# Mutations in a minibinder against the GTP pyrophosphokinase Rsh

The surface covered by the binder on Rsh, a GTP pyrophosphokinase from Rickettsieae, was a largely helical patch of leucines and aromatic residues interspersed with charged side chains. All structures and binding effects described here were inferred by computation, not observed experimentally.

Target sequence: MLINKISRNRIDLNKIKKAIYFTKKYHGGQRRETGEFYYSHPLEVAYMISDYLFRTDIIVTSILHDCIEDTLLTKEMIIQEFGHKIANQVEDLTRVKNDKKISSAEIVKILYQQKKKELLLIKLFDRLHNIQTVGAKIPEKG

Starting 77-residue minibinder: DKVERKAKKQLYEILDAAKIFLKDRSKKNKKKLKKLIKEYEKYRKEFIKKAEDNPEMDELLFLIEILVRFAKEQLAQ

Folding the sequences together gives this model.
């Protein structure tokens, strides 16, 4: 998927570019165990979900989804740069709530009960990408 | 594991069929997506039982359930 194609579909390309800048800036030079920069993960998740949900707020939320949990980027900073909707969506995906770390399964239960179906799809691709990159062998023919 | 392999295959089949349907909502693509969901539902009880003491299977079931629910909502539009 090319960023230039996104502009033809009423996507806010500037907001997406800003989100890419922020995730790279705040994740910094961290690397995954497989050697690539950590920020490559949320970018791959956003790439995968764009074939299923093609909306600026969902793409941006996907790009930023680990930033509150894993970086110094705060909800308040996301509000300032991206607005309340995107900030609330990123917060809903964060596994630390009210000083408690909650499991991925509990986050999905909460999102399901609240009928936040788009965020559920982000969680799907987050988990799928982690499975693909944590060293699980992928069947050659499947 | 044979049950786990079947579940993983169905996850990717439904994922691909949903992508195709979203790009082209033809009767043909709709029918294929519905058929794959129905096939998954045929084995759902077996997957749930396997997931009770198999964390990898539990995760696969979790992912398939998210995907199927999304796909059903898209089919209803």
């Amino acid at each position: 998927m090319l960023i230039n194609k996104i502009s033809r579909n009423r996507i806010d390309l500037n907001k997406i570019k800003k989100a890419i800048y922020f995730t790279k800036k705040y994740h910094g030079g961290q690397r995954r165990e497989t050697g690539e920069f950590y920020y490559s993960h949320p970018l791959e998740v956003a790439y995968m979900i764009s074939d299923y949900l093609f909306r600026t707020d969902i793409i941006v939320t996907s790009i930023l989804h680990d930033c509150i949990e894993d970086t110094l980027l705060t909800k308040e900073m996301i509000i300032q740069e991206f607005g309340h909707k995107i900030a609330n969506q990123v917060e809903d995906l964060t596994r630390v709530k009210n000083d408690k770390k909650i499991s991925s399964a509990e986050i999905v239960k909460i999102l399901y009960q609240q009928k936040k179906k788009e965020l559920l799809l982000i969680k799907l691709f987050d988990r799928l990408h982690n499975i693909q990159t944590v060293g699980a062998k992928i069947p050659e023919k499947g | 594991d044979k049950v786990e392999r079947k579940a993983k295959k169905q996850l990717y089949e439904i994922l691909d069929a949903a992508k195709i349907f979203l790009k082209d909502r033809s009767k043909k693509n709709k029918k294929k997506l519905k058929k794959l969901i129905k096939e998954y539902e045929k084995y759902r009880k077996e997957f749930i039982k396997k997931a009770e003491d198999n964390p990898e299977m539990d995760e696969l079931l979790f992912l398939i359930e998210i995907l199927v629910r999304f796909a059903k909502e898209q089919l209803a539009q």

Binder helix 1 lay against target D51, Y52, F125 and L128, while helix 3 covered Y52, L53 and residues from V108 to R127. Each mutant was compared with its template, the best design at that point, initially the starting sequence.

## F70L

Binder F70, which rested against target Y52, L53 and L121 from helix 3, was changed to leucine. Once F70L was introduced, predicted binding became weaker. The binder shifted, and L70 touched target K117 and L121, suggesting that the ring was needed to reach Y52 and L53.

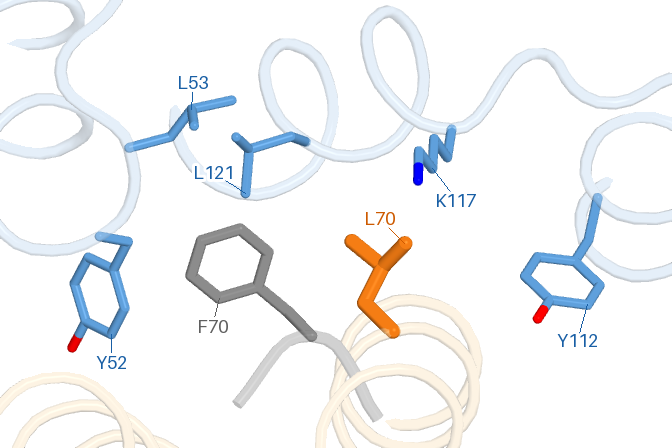
F70L, with the old side chain gray, the new one orange, and target Y52, L53, Y112, K117 and L121 blue. The close-ups each come from a single predicted structure, whose polar contacts are dashed; the text follows the consensus of the predictions, so the two can differ.

## L15Y and L22Y

Two helix 1 leucines became tyrosines. Both had contacted target Y52, with L15 also making a backbone hydrogen bond to it and touching F125. This mutant was expected to bind less avidly than the template. In a shifted pose, Y15 exchanged target Y52 for L128, Y22 hydrogen-bonded to the target D51 backbone, and binder K19 lost its salt bridge to D51. The added bulk may have displaced helix 1.

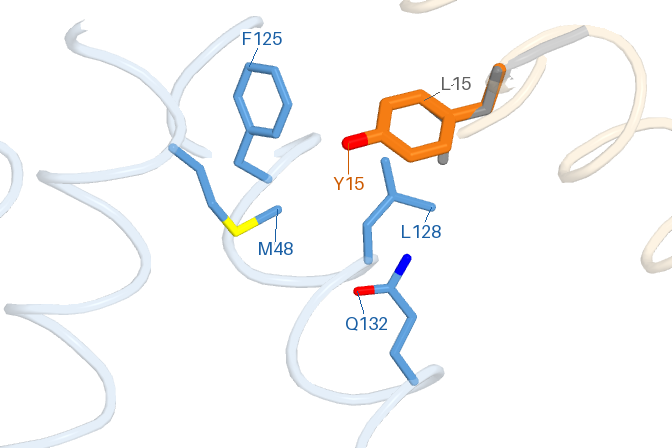
L15Y near target M48, F125, L128 and Q132, with the old binder superposed on the new pose.

## L15R and E59R

Arginine replaced both binder L15, beside target Y52 and F125, and E59 on helix 3, which formed a salt bridge with target R127. The modelled complex was likely about as tight as the template's. R15 kept only its backbone hydrogen bond, and R59 had no lasting partner. The binder moved to meet target S104 and A105, possibly offsetting these losses.

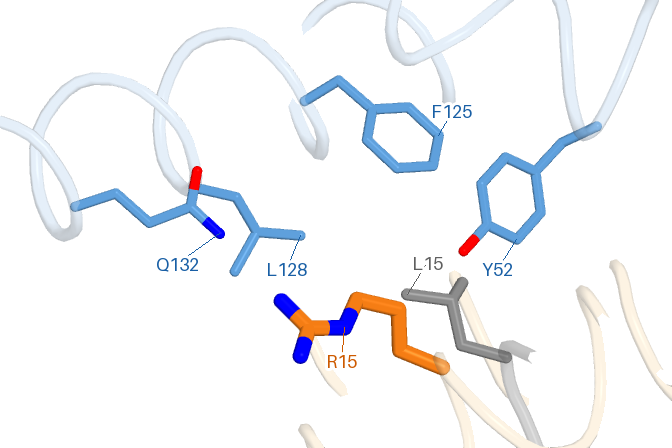
L15R with target Y52, F125, L128 and Q132.

## L22A

Binder L22, which leaned on target Y52, was shortened to alanine. With the template as the baseline, L22A left predicted affinity about unchanged. A22 only grazed target D51 and Y52, while a shift brought binder D58 and F62 to target S104. The leucine contact appeared dispensable.

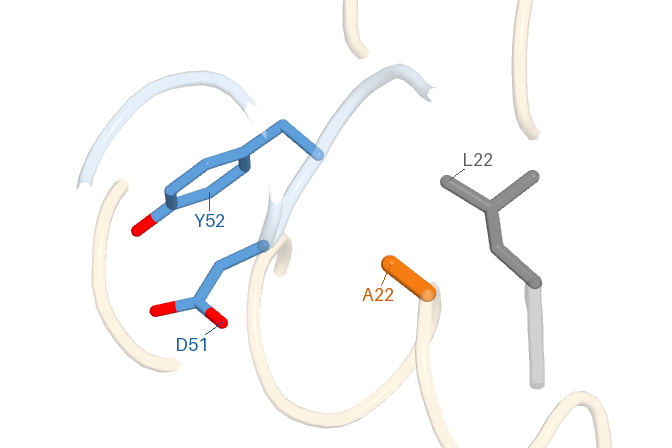
L22A with target D51 and Y52.

## L22Y

The same leucine beside target Y52 was changed to tyrosine alone. With L22Y in place, the design became a weaker binder in the prediction. Y22 touched target D51 and hydrogen-bonded to the Y52 backbone, but the pose moved, and binder L15 and K19 lost packing against Y52 and D51, respectively. The ring probably gained its contacts at its neighbours' expense.

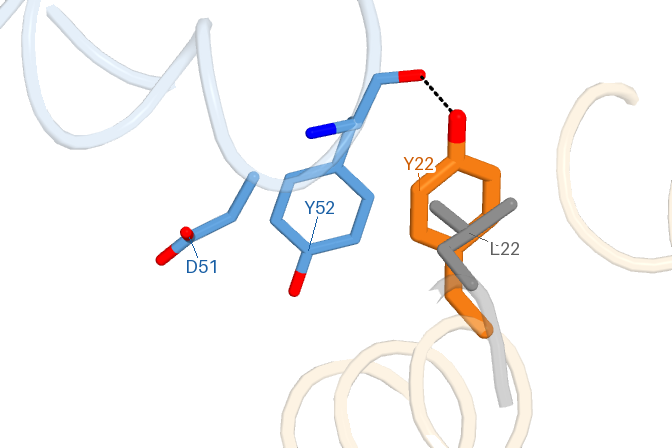
L22Y with target D51 and Y52.

## K19E

Binder K19 on helix 1, which lay against target Y52 and formed a salt bridge with D51, became glutamate. The K19E mutant was predicted to bind far less avidly than the template. It could not be placed reliably on the target, plausibly because repulsion from D51 had replaced attraction.

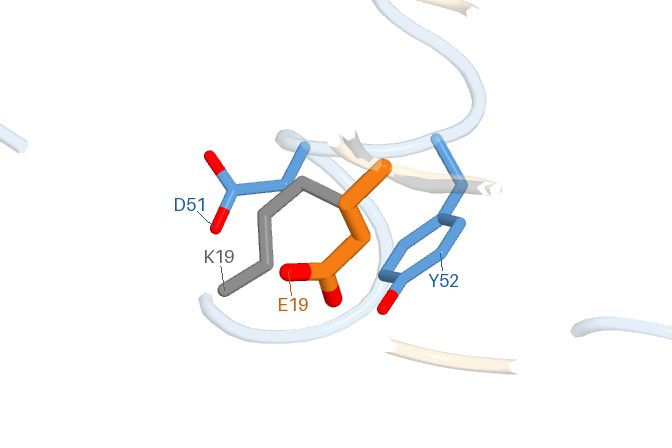
K19E overlaid on the template's pose, with target D51 and Y52.

## L67R

Arginine replaced binder L67, a helix 3 residue touching target L124. The resulting complex was computed to be looser than the template's. Its geometry was uncertain, but a long, charged side chain was probably ill suited to this nonpolar surface.

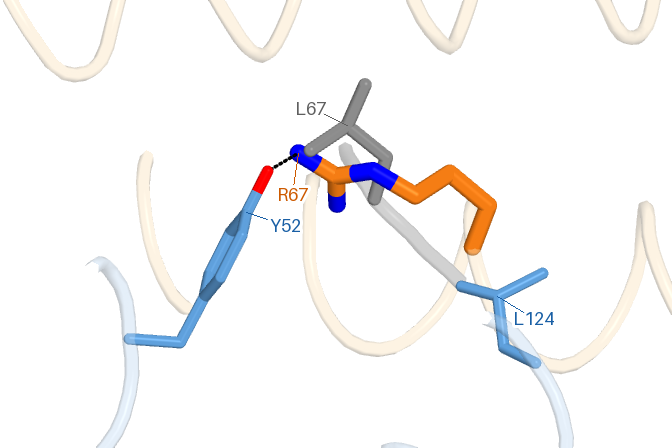
L67R with target Y52 and L124.

## I66T

Binder I66, which sat against target L120 and L124 on helix 3, became threonine. Relative to the template, I66T raised predicted affinity, and this mutant became the new template. T66 touched the same leucines, so the contacts did not explain the gain, although a smaller β-branched residue may have fitted more easily.

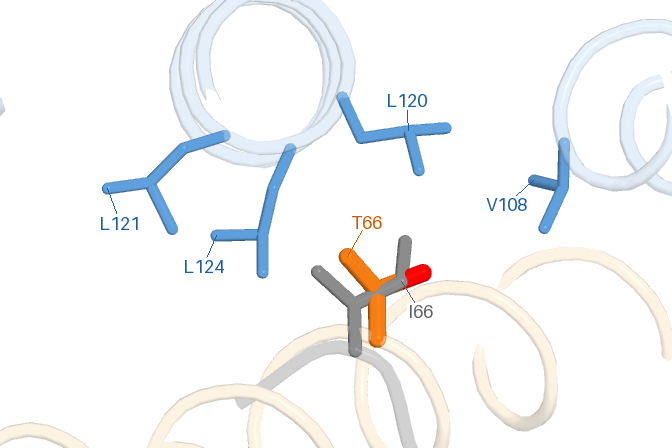
I66T with target V108, L120, L121 and L124.

## L22W

Tryptophan replaced binder L22 next to target Y52. Once L22W was introduced, modelled binding became far weaker, and no dependable arrangement of the complex emerged. Together with the alanine and tyrosine mutants, this suggested limited room at position 22.

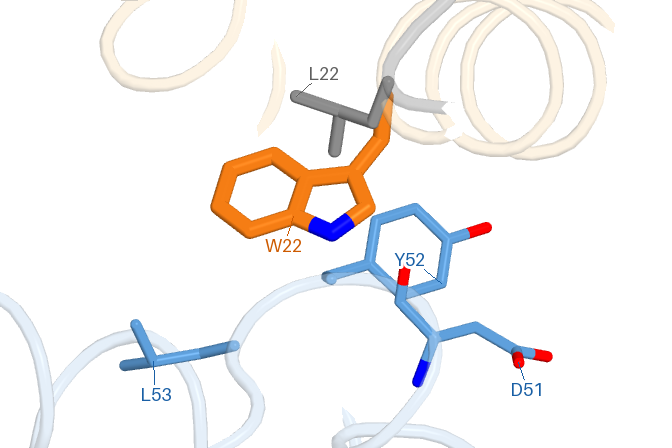
L22W overlaid on the template's pose, with target D51, Y52 and L53.

## L15I

Binder L15, in contact with target Y52 and F125, was changed to its isomer isoleucine. The mutant was expected to bind less avidly than the template. I15 retained the backbone hydrogen bond but packed against target L128 instead of the aromatic pair. Branching nearer the backbone may have put those rings out of reach.

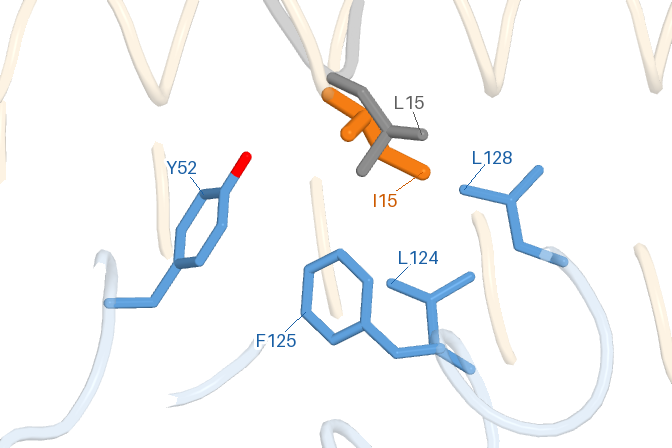
L15I with target Y52, L124, F125 and L128.

## E59N

Asparagine replaced binder E59, which in this template hydrogen-bonded to target S104 besides forming the salt bridge with R127. The complex bearing E59N was predicted to be far tighter, and the mutation was carried forward with I66T. N59 hydrogen-bonded to R127, binder D58 gained backbone-mediated hydrogen bonds with S104, and binder I48 met target A105. The shorter, neutral amide may have let neighbouring residues settle closer while still engaging the arginine.

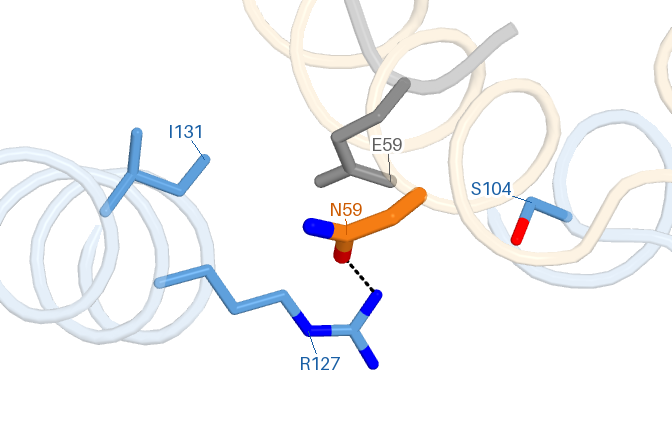
E59N with target S104, R127 and I131.

## T66L

Binder T66, now nestled among target L120, L121 and L124, became leucine. Against the template baseline, T66L sharply lowered computed affinity. L66 traded target L121 for V108, binder F62 lost target L120, and binder D58 lost a backbone hydrogen bond to target S104. As with isoleucine, the larger side chain seemed to fit less well than threonine.

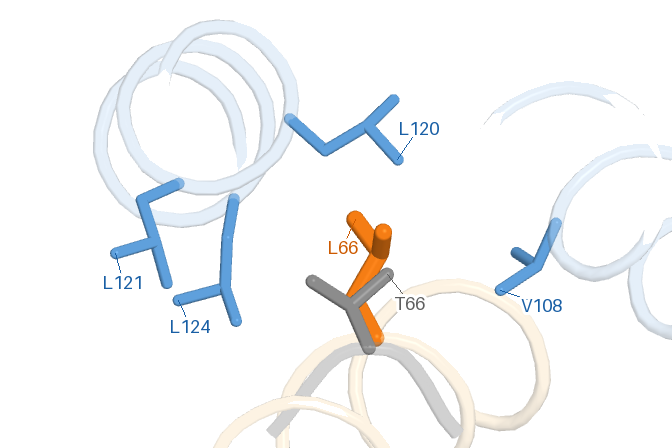
T66L with target V108, L120, L121 and L124.

## D58E and L63M

On binder helix 3, glutamate replaced D58, which hydrogen-bonded to target S104, and methionine replaced L63, which touched target L124 and R127. With both introduced, the design became a tighter predicted binder and the new template. M63 extended its reach to target L128 and I131, whereas E58 had no stable partner and packing around target S104 and A105 was lost. Flexible methionine may have compensated, but neither mutation was examined alone.

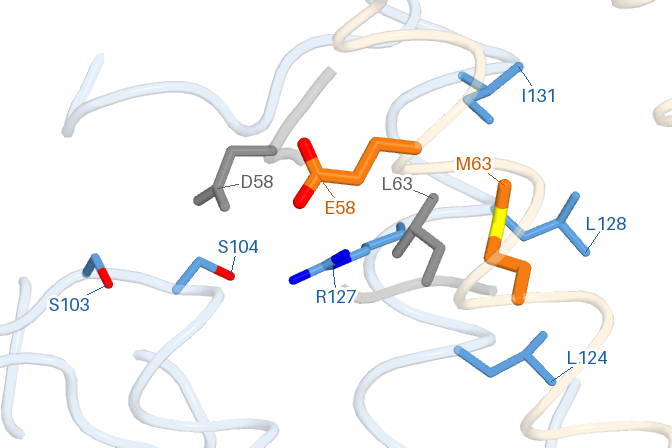
L63M and D58E with target S103, S104, L124, R127, L128 and I131.

## M63Q

Binder M63, spanning target L124, R127, L128 and I131, became glutamine. The M63Q mutant was expected to bind far less avidly than the template. In an altered pose, Q63 kept L124 and hydrogen-bonded to R127 but lost L128 and I131, and binder F62 and T66 also lost packing. A polar amide apparently could not substitute for a thioether on this hydrophobic patch.

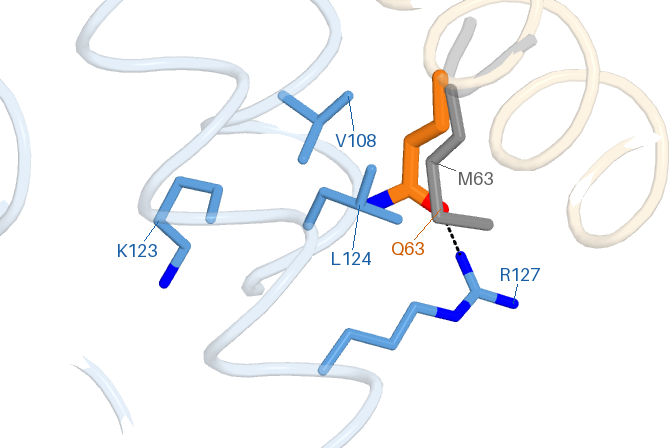
M63Q near target V108, K123, L124 and R127, with the old binder superposed on the new pose.

## M63K and T66I

Binder M63, on that same patch, became lysine, while T66, against target L120, L121 and L124, reverted to isoleucine. The modelled complex was likely far looser than the template's, and its contacts could not be assigned reliably. A positive charge near target R127 and renewed bulk at position 66 may both have contributed.

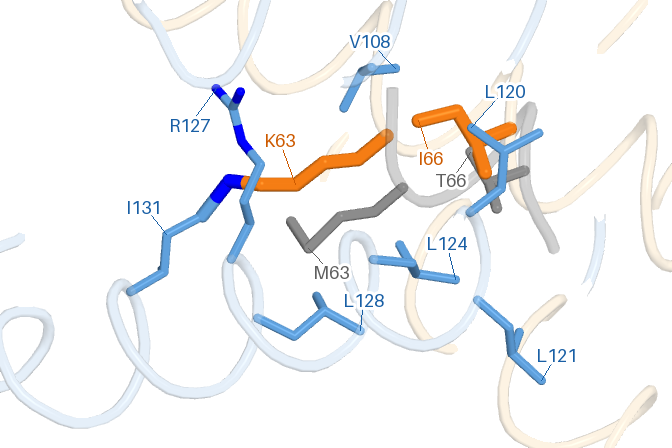
M63K and T66I with target V108, L120, L121, L124, R127, L128 and I131.

## L15K and F70A

Lysine replaced binder L15, beside target Y52 and F125, and alanine replaced binder F70, beside target Y52, L53 and L121. Compared with the template, the pair greatly lowered predicted affinity. K15 kept Y52 but exchanged F125 for target L128, while A70 reached only L121. Reduced packing against the target's aromatic rings was a plausible cause, though the two effects could not be separated.

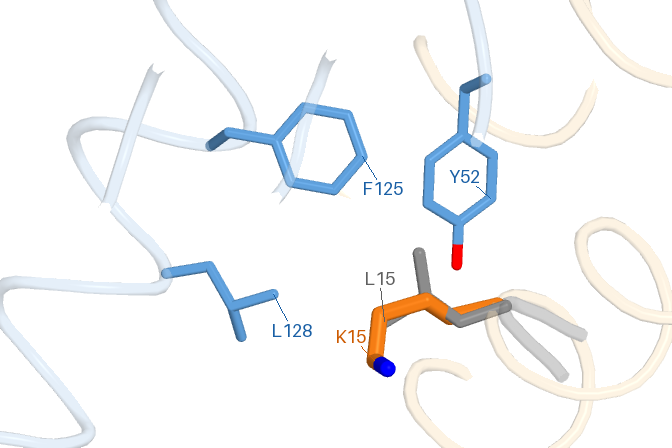
L15K with target Y52, F125 and L128.

## F62Y

Binder F62 on helix 3, by now surrounded by target V108, L120, K123 and R127, became tyrosine. Once F62Y was introduced, computed binding became far weaker. Y62 touched only target V108 and Y112, binder N59 lost its hydrogen bond to R127, and binder M63 and T66 lost some packing. The added hydroxyl probably forced the ring out of its seat.

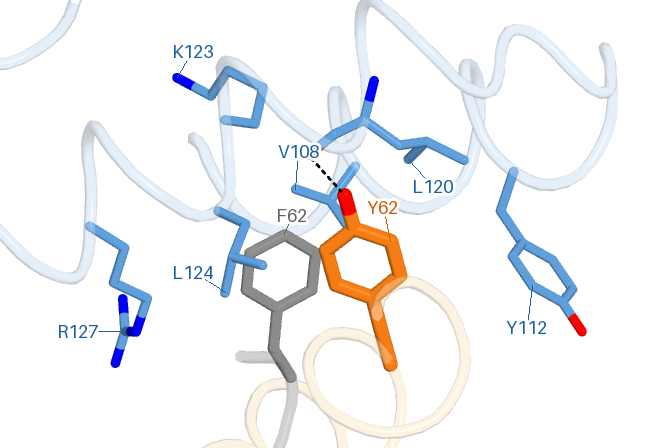
F62Y with target V108, Y112, L120, K123, L124 and R127.

## D53N

Binder D53 on helix 2, which made no persistent contact with the target, became asparagine. The mutant was expected to bind much as the template did and was not retained. N53 likewise stayed clear of the target, presumably making the lost charge unimportant.

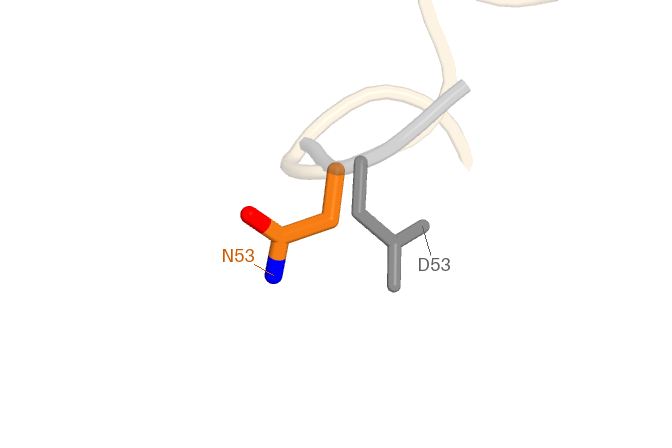
D53N, with no target residue near enough to be drawn.

## The design combining D58E, E59N, L63M and I66T

The best design carried these four mutations, all on helix 3. It was predicted to bind far better than the starting design, and its interface was modelled with confidence.

Final sequence: DKVERKAKKQLYEILDAAKIFLKDRSKKNKKKLKKLIKEYEKYRKEFIKKAEDNPEMENLLFMIETLVRFAKEQLAQ

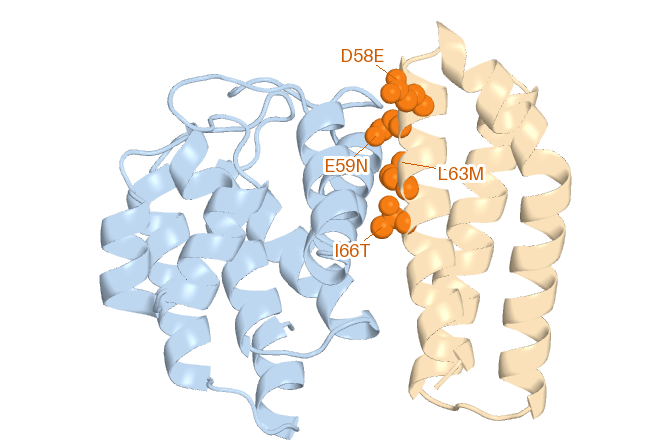
The whole final complex, with the target pale blue, the binder pale orange and side chains differing from the start as orange spheres.

On binder helix 1, the predictions favored leucine at 15 against target Y52 and F125, lysine at 19 opposite target D51, and leucine or alanine at 22. On helix 3, they favored phenylalanine at 62 between target V108, L120, K123 and R127, and at 70 against Y52, L53 and L121. Compact polar residues suited two positions: asparagine at 59 for target R127, and threonine at 66 among the target's leucines. Methionine at 63, introduced alongside E58, provided nonpolar reach to target L128 and I131. Binder Y12, R69 and E73 met target L128 and Q132, Y112, and K117, respectively, but were never varied.

The predictions argued against a negative charge at binder position 19, large rings at 22, isoleucine at 15, a hydroxyl on the ring at 62, polar or charged replacements at 63 and 67, bulkier residues at 66, and loss of the ring at 70.